Substitutions in a minibinder against a type I restriction modification specificity protein

The site posed a mixed chemical problem: aromatic and other nonpolar side chains lay among basic and hydrogen-bonding groups, mostly on loops, so a binder had to cover greasy surface without leaving polar groups unpaired. The target was a DNA specificity domain-containing protein from Candidatus Mycoplasma haematobovis, and the binder was a helical protein of 94 residues. All structures were predicted, and the binding outcomes came from computed assessments of their interfaces, not from measurement.

Target sequence: MKKVTLGEVCKFQTGFWFKPTKYKKSGFPILRIKNIQQGKIYFKNIVFFDPLDYEKNLNKYKIKSNDIVIALSGATAGKIAFNNSDQILFLNTATGRIDPDETRINRRYLYHFLLSKNKELYEMAICGTQPNLYFSSIKNMEIILPSLSEQNRTEQQRY

Starting binder, the first working design: SLLEGLSEEERAELAALAQALAIRLGNADVADRFFDALERLSPSDEQRQQFQQGFAVYEDLDEEDLRRELREKFGGIDFSDAGLDELADAFEAL

Backbone model:
């Protein structure tokens, strides 16, 4: 079976630094580290932004249905979630999105691999003085990558 | 000045903690002034990510924990509303 690094089969996107003084009670939802639990995006007490408060195109920070997100800092560092909803959210600072090259790796296969690595991800985060993960470290993680047909079969059997 | 003798990293940590405290106190003007200071202190993408991720942790601390961190790391600075204004002035003078 073939081993590859995550950097070979994924792209990574970090979040935008939304000003806390501009958080709203309605609008476009912001995904913060507290909204990422293991296996779940937690929407309680979620905050929002108004795009008119910002003069930048923020589309690269979007989280769409089936996107894989990770908390990069704090007590939830290394926690992985999958957006099971149709809700569009936007990555805040210290959150990230992991984008599979779907010509090589099945999205659900990648997701379950990442979920299985929570201890390793957390231990990478606490090597420094503050719990922090960087995609420069995550991209070097190795994954066993069978054929797409094999990956698809594995994910269908999880059901 | 209040910032003399602090490294770039110490100044960034002070600004992040002070911003988080200003937010907890409901002082939006001062909080934005510290946000802007952190942005200026982050010239590279890597430094920006490092400071942004550090702030994300402080954003979750309550006022008591924030004041404890500030006293332990930056004792001698006044973190009253007036003290926060003076600190923001010092960062803006850099």
């Amino acid at each position: 079976m073939k081993k590859v690094t995550l950097g070979e089969v994924c792209k990574f996107q970090t979040g935008f630094w939304f000003k806390p003084t501009k958080y709203k009670k309605s609008g476009f939802p912001i995904l913060r580290i507290k909204n990422i639990q293991q296996g779940k995006i937690y929407f309680k007490n979620i905050v929002f932004f108004d795009p008119l408060d910002y003069e930048k195109n923020l589309n690269k920070y979007k989280i769409k249905s089936n996107d894989i997100v990770i908390a990069l800092s704090g007590a939830t560092a290394g926690k992985i979630a999958f957006n099971n909803s149709d809700q569009i959210l936007f990555l805040n600072t210290a959150t990230g999105r992991i984008d599979p090259d779907e010509t090589r790796i099945n999205r659900r296969y990648l997701y379950h691999f990442l979920l299985s690595k929570n201890k390793e991800l957390y231990e990478m985060a606490i090597c420094g003085t503050q719990p922090n993960l960087y995609f420069s470290s995550i991209k070097n993680m190795e994954i066993i990558l069978p054929s797409l047909s094999e990956q698809n079969r594995t994910e269908q059997q999880r059901y | 000045s209040l910032l003399e003798g602090l490294s770039e990293e110490e100044r960034a940590e002070l600004a992040a903690l002070a911003q988080a405290l200003a937010i907890r106190l409901g002082n939006a003007d001062v909080a934005d002034r510290f946000f802007d200071a952190l942005e200026r202190l982050s010239p590279s993408d890597e430094q920006r990510q490092q400071f942004q991720q550090g702030f994300a942790v402080y954003e979750d601390l309550d006022e008591e924990d924030l004041r404890r961190e500030l006293r332990e790391k930056f004792g001698g600075i006044d973190f009253s509303d007036a003290g926060l204004d003076e600190l923001a002035d010092a960062f803006e003078a850099l």

The first candidate, Gln49Tyr, ranked about level with the working design and was not kept. In binder helix 3, Gln49 had rested against target Tyr134. The larger ring also reached target Thr14 and Leu72, without evident benefit.

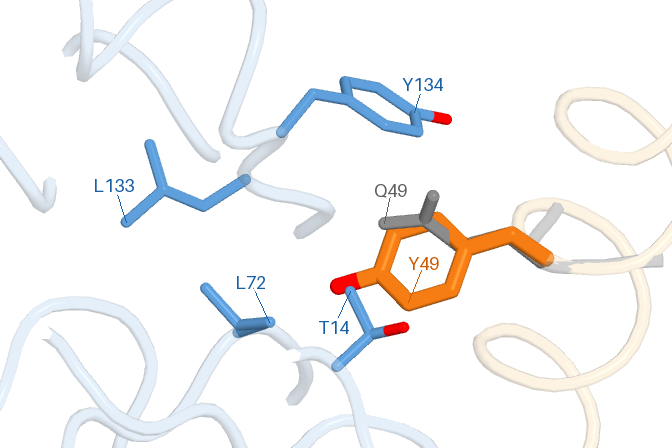
Gln49Tyr near target Thr14, Leu72 and Tyr134, with the old side chain gray, the new one orange and target residues blue. Throughout, dashed lines are the polar contacts of just the one model drawn; the discussion ignores those that don't recur across predictions.

Gln53Lys, in the same helix, left predicted binding essentially unchanged and was set aside. Glutamine had hydrogen-bonded to target Ser73, Asn132 and the Leu133 backbone. Lysine, also long and a hydrogen-bond donor, kept the last two bonds, while its backbone bonded to Ser73.

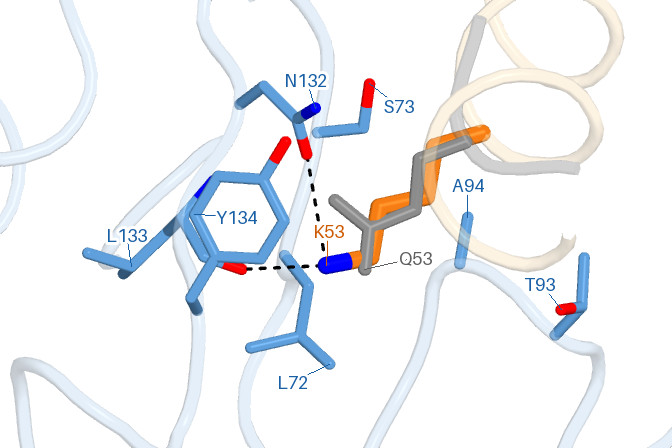
Gln53Lys beside target Ser73, Asn132 and Leu133.

Phe35Leu + Tyr58Phe was predicted to bind more weakly. Phe35, in helix 2, had covered target Trp17, Lys19 and Pro20. Leucine no longer reached Pro20, and the salt bridge from binder Asp36 to target Lys19 disappeared. Residue 58 lost only a marginal contact with target Gln130, so the smaller side chain at 35 was the likelier cause, though it was not tested alone.

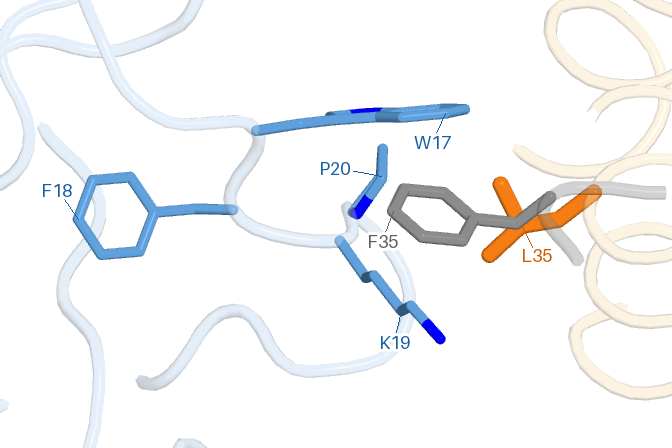
Phe35Leu beside target Trp17, Lys19 and Pro20.

Phe35Val + Gln49Leu ranked lower than the working design. Valine touched only target Trp17, whereas Leu49 preserved the contact with target Tyr134. Reduced coverage at 35 was again plausible, but contacts also shifted elsewhere and the two effects could not be separated.

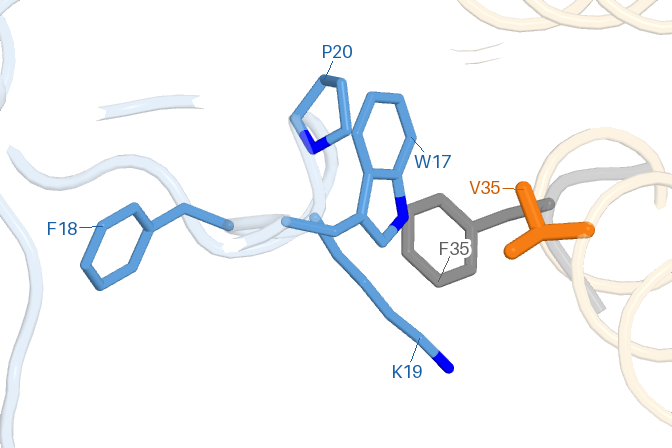
Phe35Val beside target Trp17, Lys19 and Pro20.

Asp60Asn made little difference to the ranking and was not retained. This binder loop residue traded a salt bridge with target Lys34 for a hydrogen bond, suggesting that a neutral polar partner sufficed.

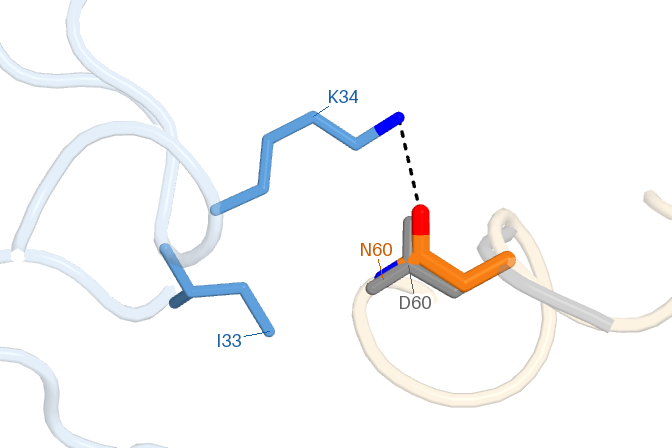
Asp60Asn near target Ile33 and Lys34.

Glu59Phe + Glu92Asp was less likely to bind, by the model. Glu59, in helix 3, had formed a salt bridge with target Arg32 and a hydrogen bond with target Tyr23. Phenylalanine could make neither and lay against target Pro20 instead. Residue 92, in helix 5, had no stable target contact in either form.

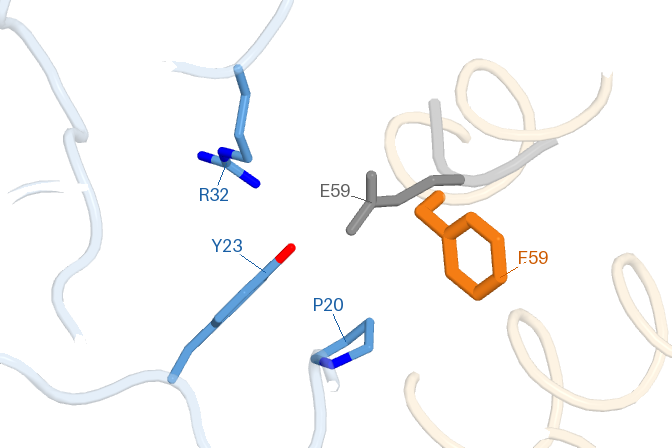
Glu59Phe among target Pro20, Tyr23 and Arg32.

Glu59Phe alone also ranked lower, showing that this substitution was enough for a decline. The ring again met target Pro20, while binder Phe35 lost its contact there and binder Gln52 lost its hydrogen bond to target Thr93. The new packing apparently did not repay the loss of a carboxylate suited to Arg32 and Tyr23.

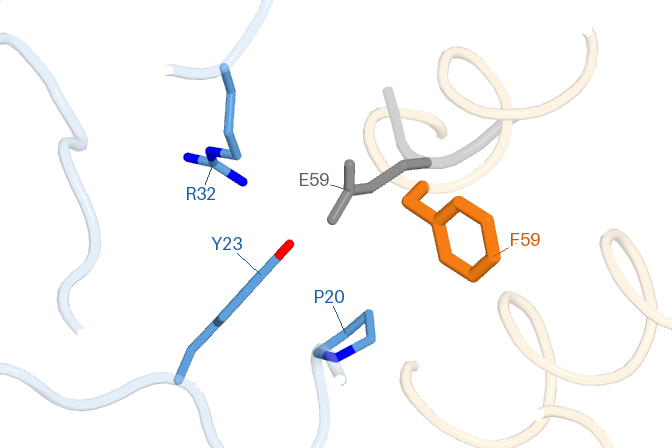
Glu59Phe as a single substitution, with target Pro20, Tyr23 and Arg32.

With Gln52Met, the ranking barely moved and the working design stood. Methionine preserved this helix 3 position's packing against target Trp17 and Thr93 but gave up the hydrogen bond to Thr93, which therefore seemed dispensable.

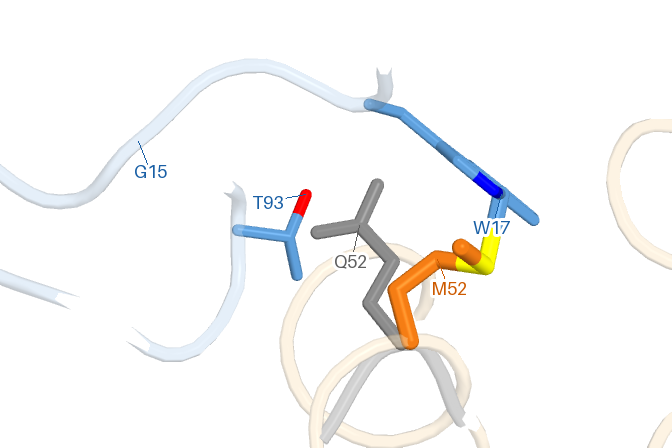
Gln52Met beside target Trp17 and Thr93.

Asp32Gln + Gln49Tyr ranked far lower, and its placement on the target was too uncertain for contacts to be read. Asp32, in helix 2, had hydrogen-bonded to target Thr21. Because Gln49Tyr alone had been neutral, suspicion fell on the longer, uncharged Gln32 or on the combination.

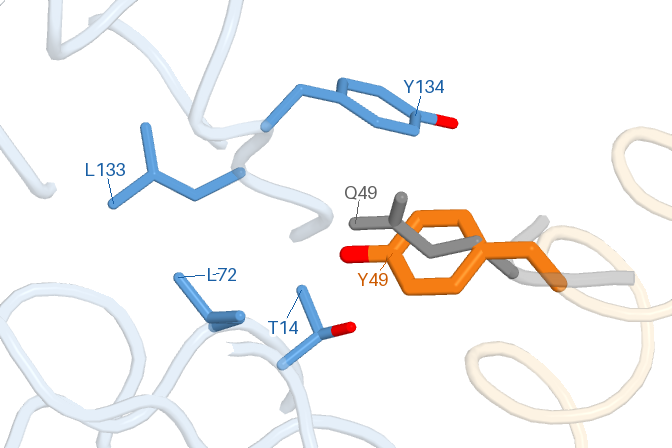
Gln49Tyr, from the paired substitution, near target Thr14, Leu72 and Tyr134.

Phe35Glu + Val57Leu was much less likely to bind, by the model, and yielded no reliable arrangement of the complex. It put a charge where a ring had covered target Trp17 and Pro20, and enlarged a helix 3 residue that had touched target Ser73. Either could have contributed.

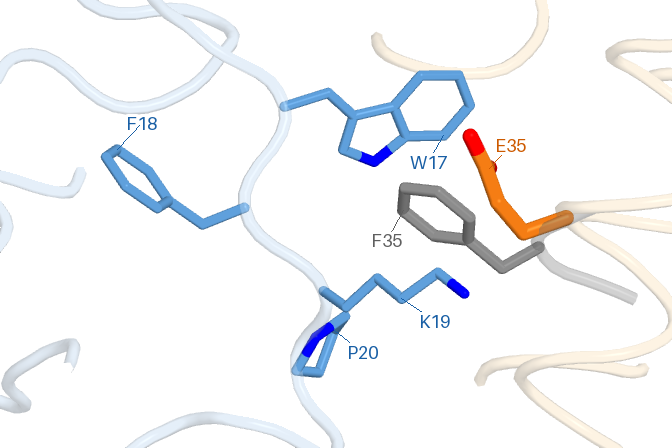
Phe35Glu, overlaid on the working design's pose, with target Trp17, Lys19 and Pro20.

Phe35Lys alone was predicted to bind far more weakly, again with no dependable binding geometry. Charged groups are costly to strip of water, and a flexible lysine was probably a poor cover for target Trp17 and Pro20. Every replacement tried at 35 was consistent with a need for a large nonpolar ring.

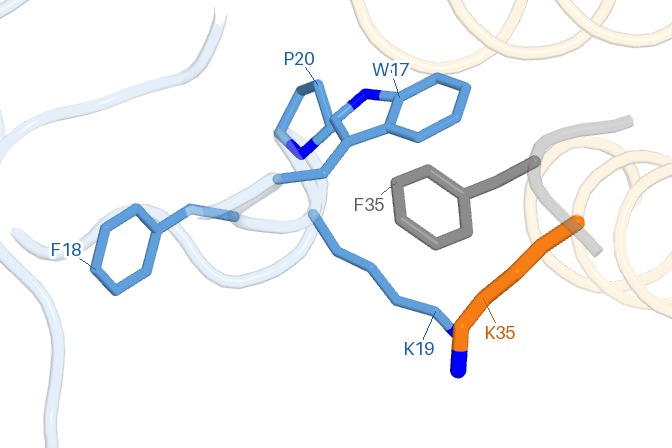
Phe35Lys, overlaid on the working design's pose, with target Trp17, Lys19 and Pro20.

Asp32His ranked lower. Histidine kept both the hydrogen bond and the packing with target Thr21, so local contacts did not explain the decline, although binder Gln53 lost its bonds to target Ser73 and Asn132. Aspartate's small size or its charge near target Lys19 may have mattered, since glutamine and histidine both lacked these features.

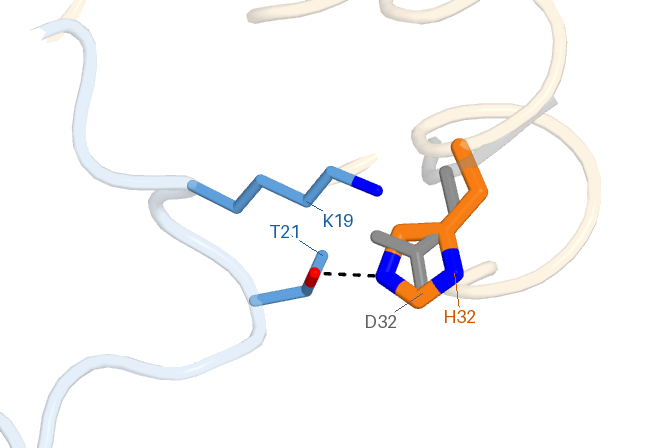
Asp32His near target Lys19 and Thr21.

Ala90Glu was predicted to bind more tightly and became the working design. Neither residue at this helix 5 position made lasting contact with the target, and binder Gln53 lost a hydrogen bond to target Ser73. The contacts did not account for the gain.

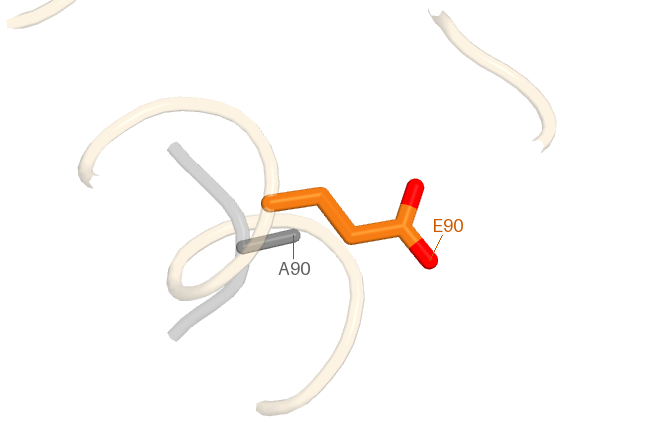
Ala90Glu, with no target residue close enough to be drawn.

Ala28Gly, made on the new working design, ranked about the same and was dropped. Removing the methyl group in helix 2 left only a glancing contact with target Thr21, suggesting that this packing contributed little.

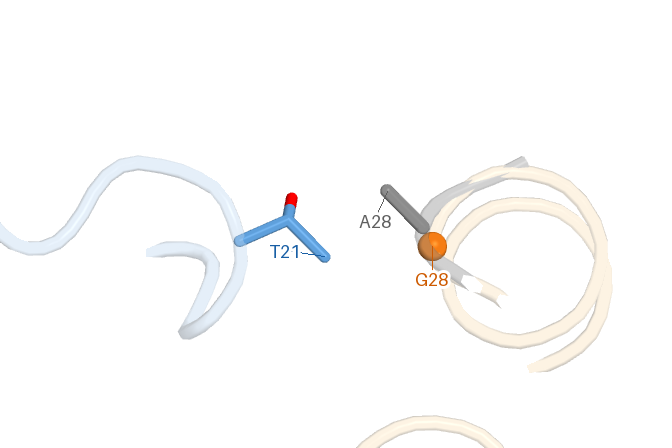
Ala28Gly beside target Thr21.

Phe55Tyr + Ala56Pro ranked higher, and both helix 3 substitutions joined Ala90Glu in the working design. Tyr55 kept phenylalanine's contact with target Pro20 and added Trp17. Ala56 had only grazed target Ile33 and Ala94, whereas proline packed against both and against Thr93, which binder Gln52 no longer touched. Fuller packing may have outweighed proline's usual cost in a helix, but neither substitution could be credited separately.

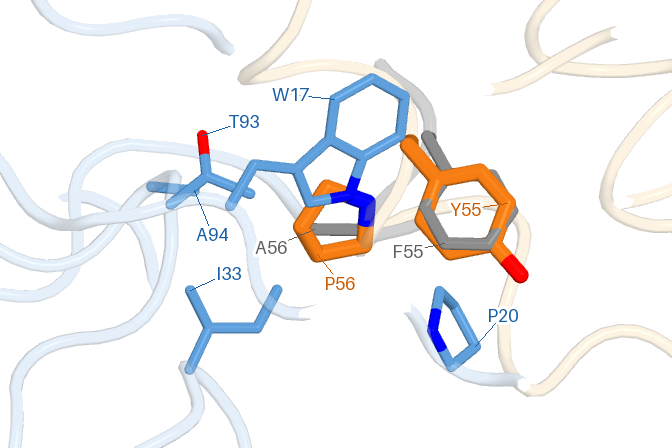
Phe55Tyr + Ala56Pro with target Trp17, Pro20, Ile33, Thr93 and Ala94.

Gln53Trp was more likely to bind, by the model, and was carried forward. Residue 53 gave up hydrogen bonds to target Ser73, Asn132 and Leu133, and its indole lay against target Gln130 and Asn132. Binder Glu9 gained hydrogen bonds to target Thr129, while binder Gln52 now bonded to Asn132 and the Leu133 backbone, although it and Tyr55 left target Trp17. The benefit may have come from broader coverage of this loop, with a neighbor taking over the polar role that glutamine, or earlier lysine, had filled.

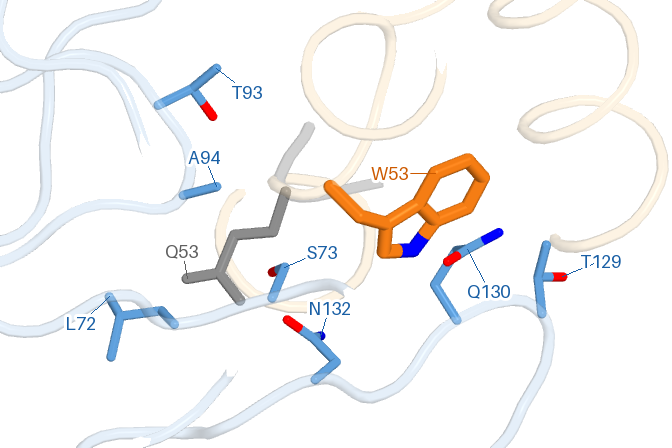
Gln53Trp near target Ser73, Thr129, Gln130 and Asn132.

The best design overall carried Gln53Trp + Phe55Tyr + Ala56Pro + Ala90Glu. It ranked far higher than the starting binder, and its interface was predicted with confidence.

Final binder: SLLEGLSEEERAELAALAQALAIRLGNADVADRFFDALERLSPSDEQRQQFQWGYPVYEDLDEEDLRRELREKFGGIDFSDAGLDELADEFEAL

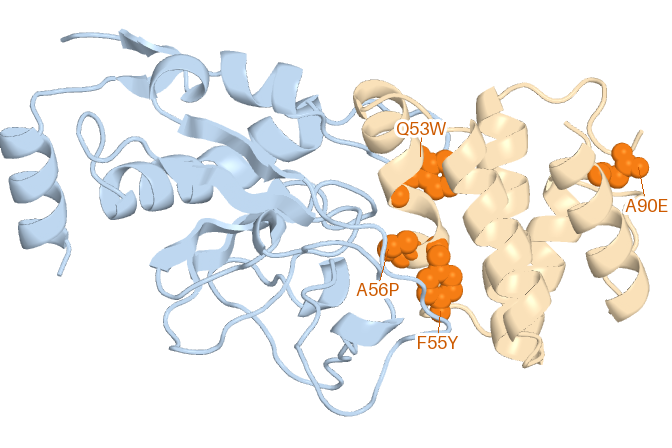
The final complex, with the target pale blue, the binder pale orange and the substituted side chains as orange spheres.

For this target, the predictions favored a binder with phenylalanine at 35 over target Trp17, Lys19 and Pro20, aspartate at 32 beside target Thr21, and glutamate at 59 facing target Arg32. They also favored tryptophan at 53 against target Gln130 and Asn132, the Tyr55 and Pro56 pair against target Pro20, Ile33 and Thr93, and, for unexplained reasons, glutamate at 90. Binder positions 28, 49, 52 and 60 tolerated the single substitutions tried, although 49 and 52 were tested before their contacts shifted. The changes to avoid, by the model, were smaller or charged side chains at 35, larger neutral ones at 32, and a nonpolar ring in place of the carboxylate at 59.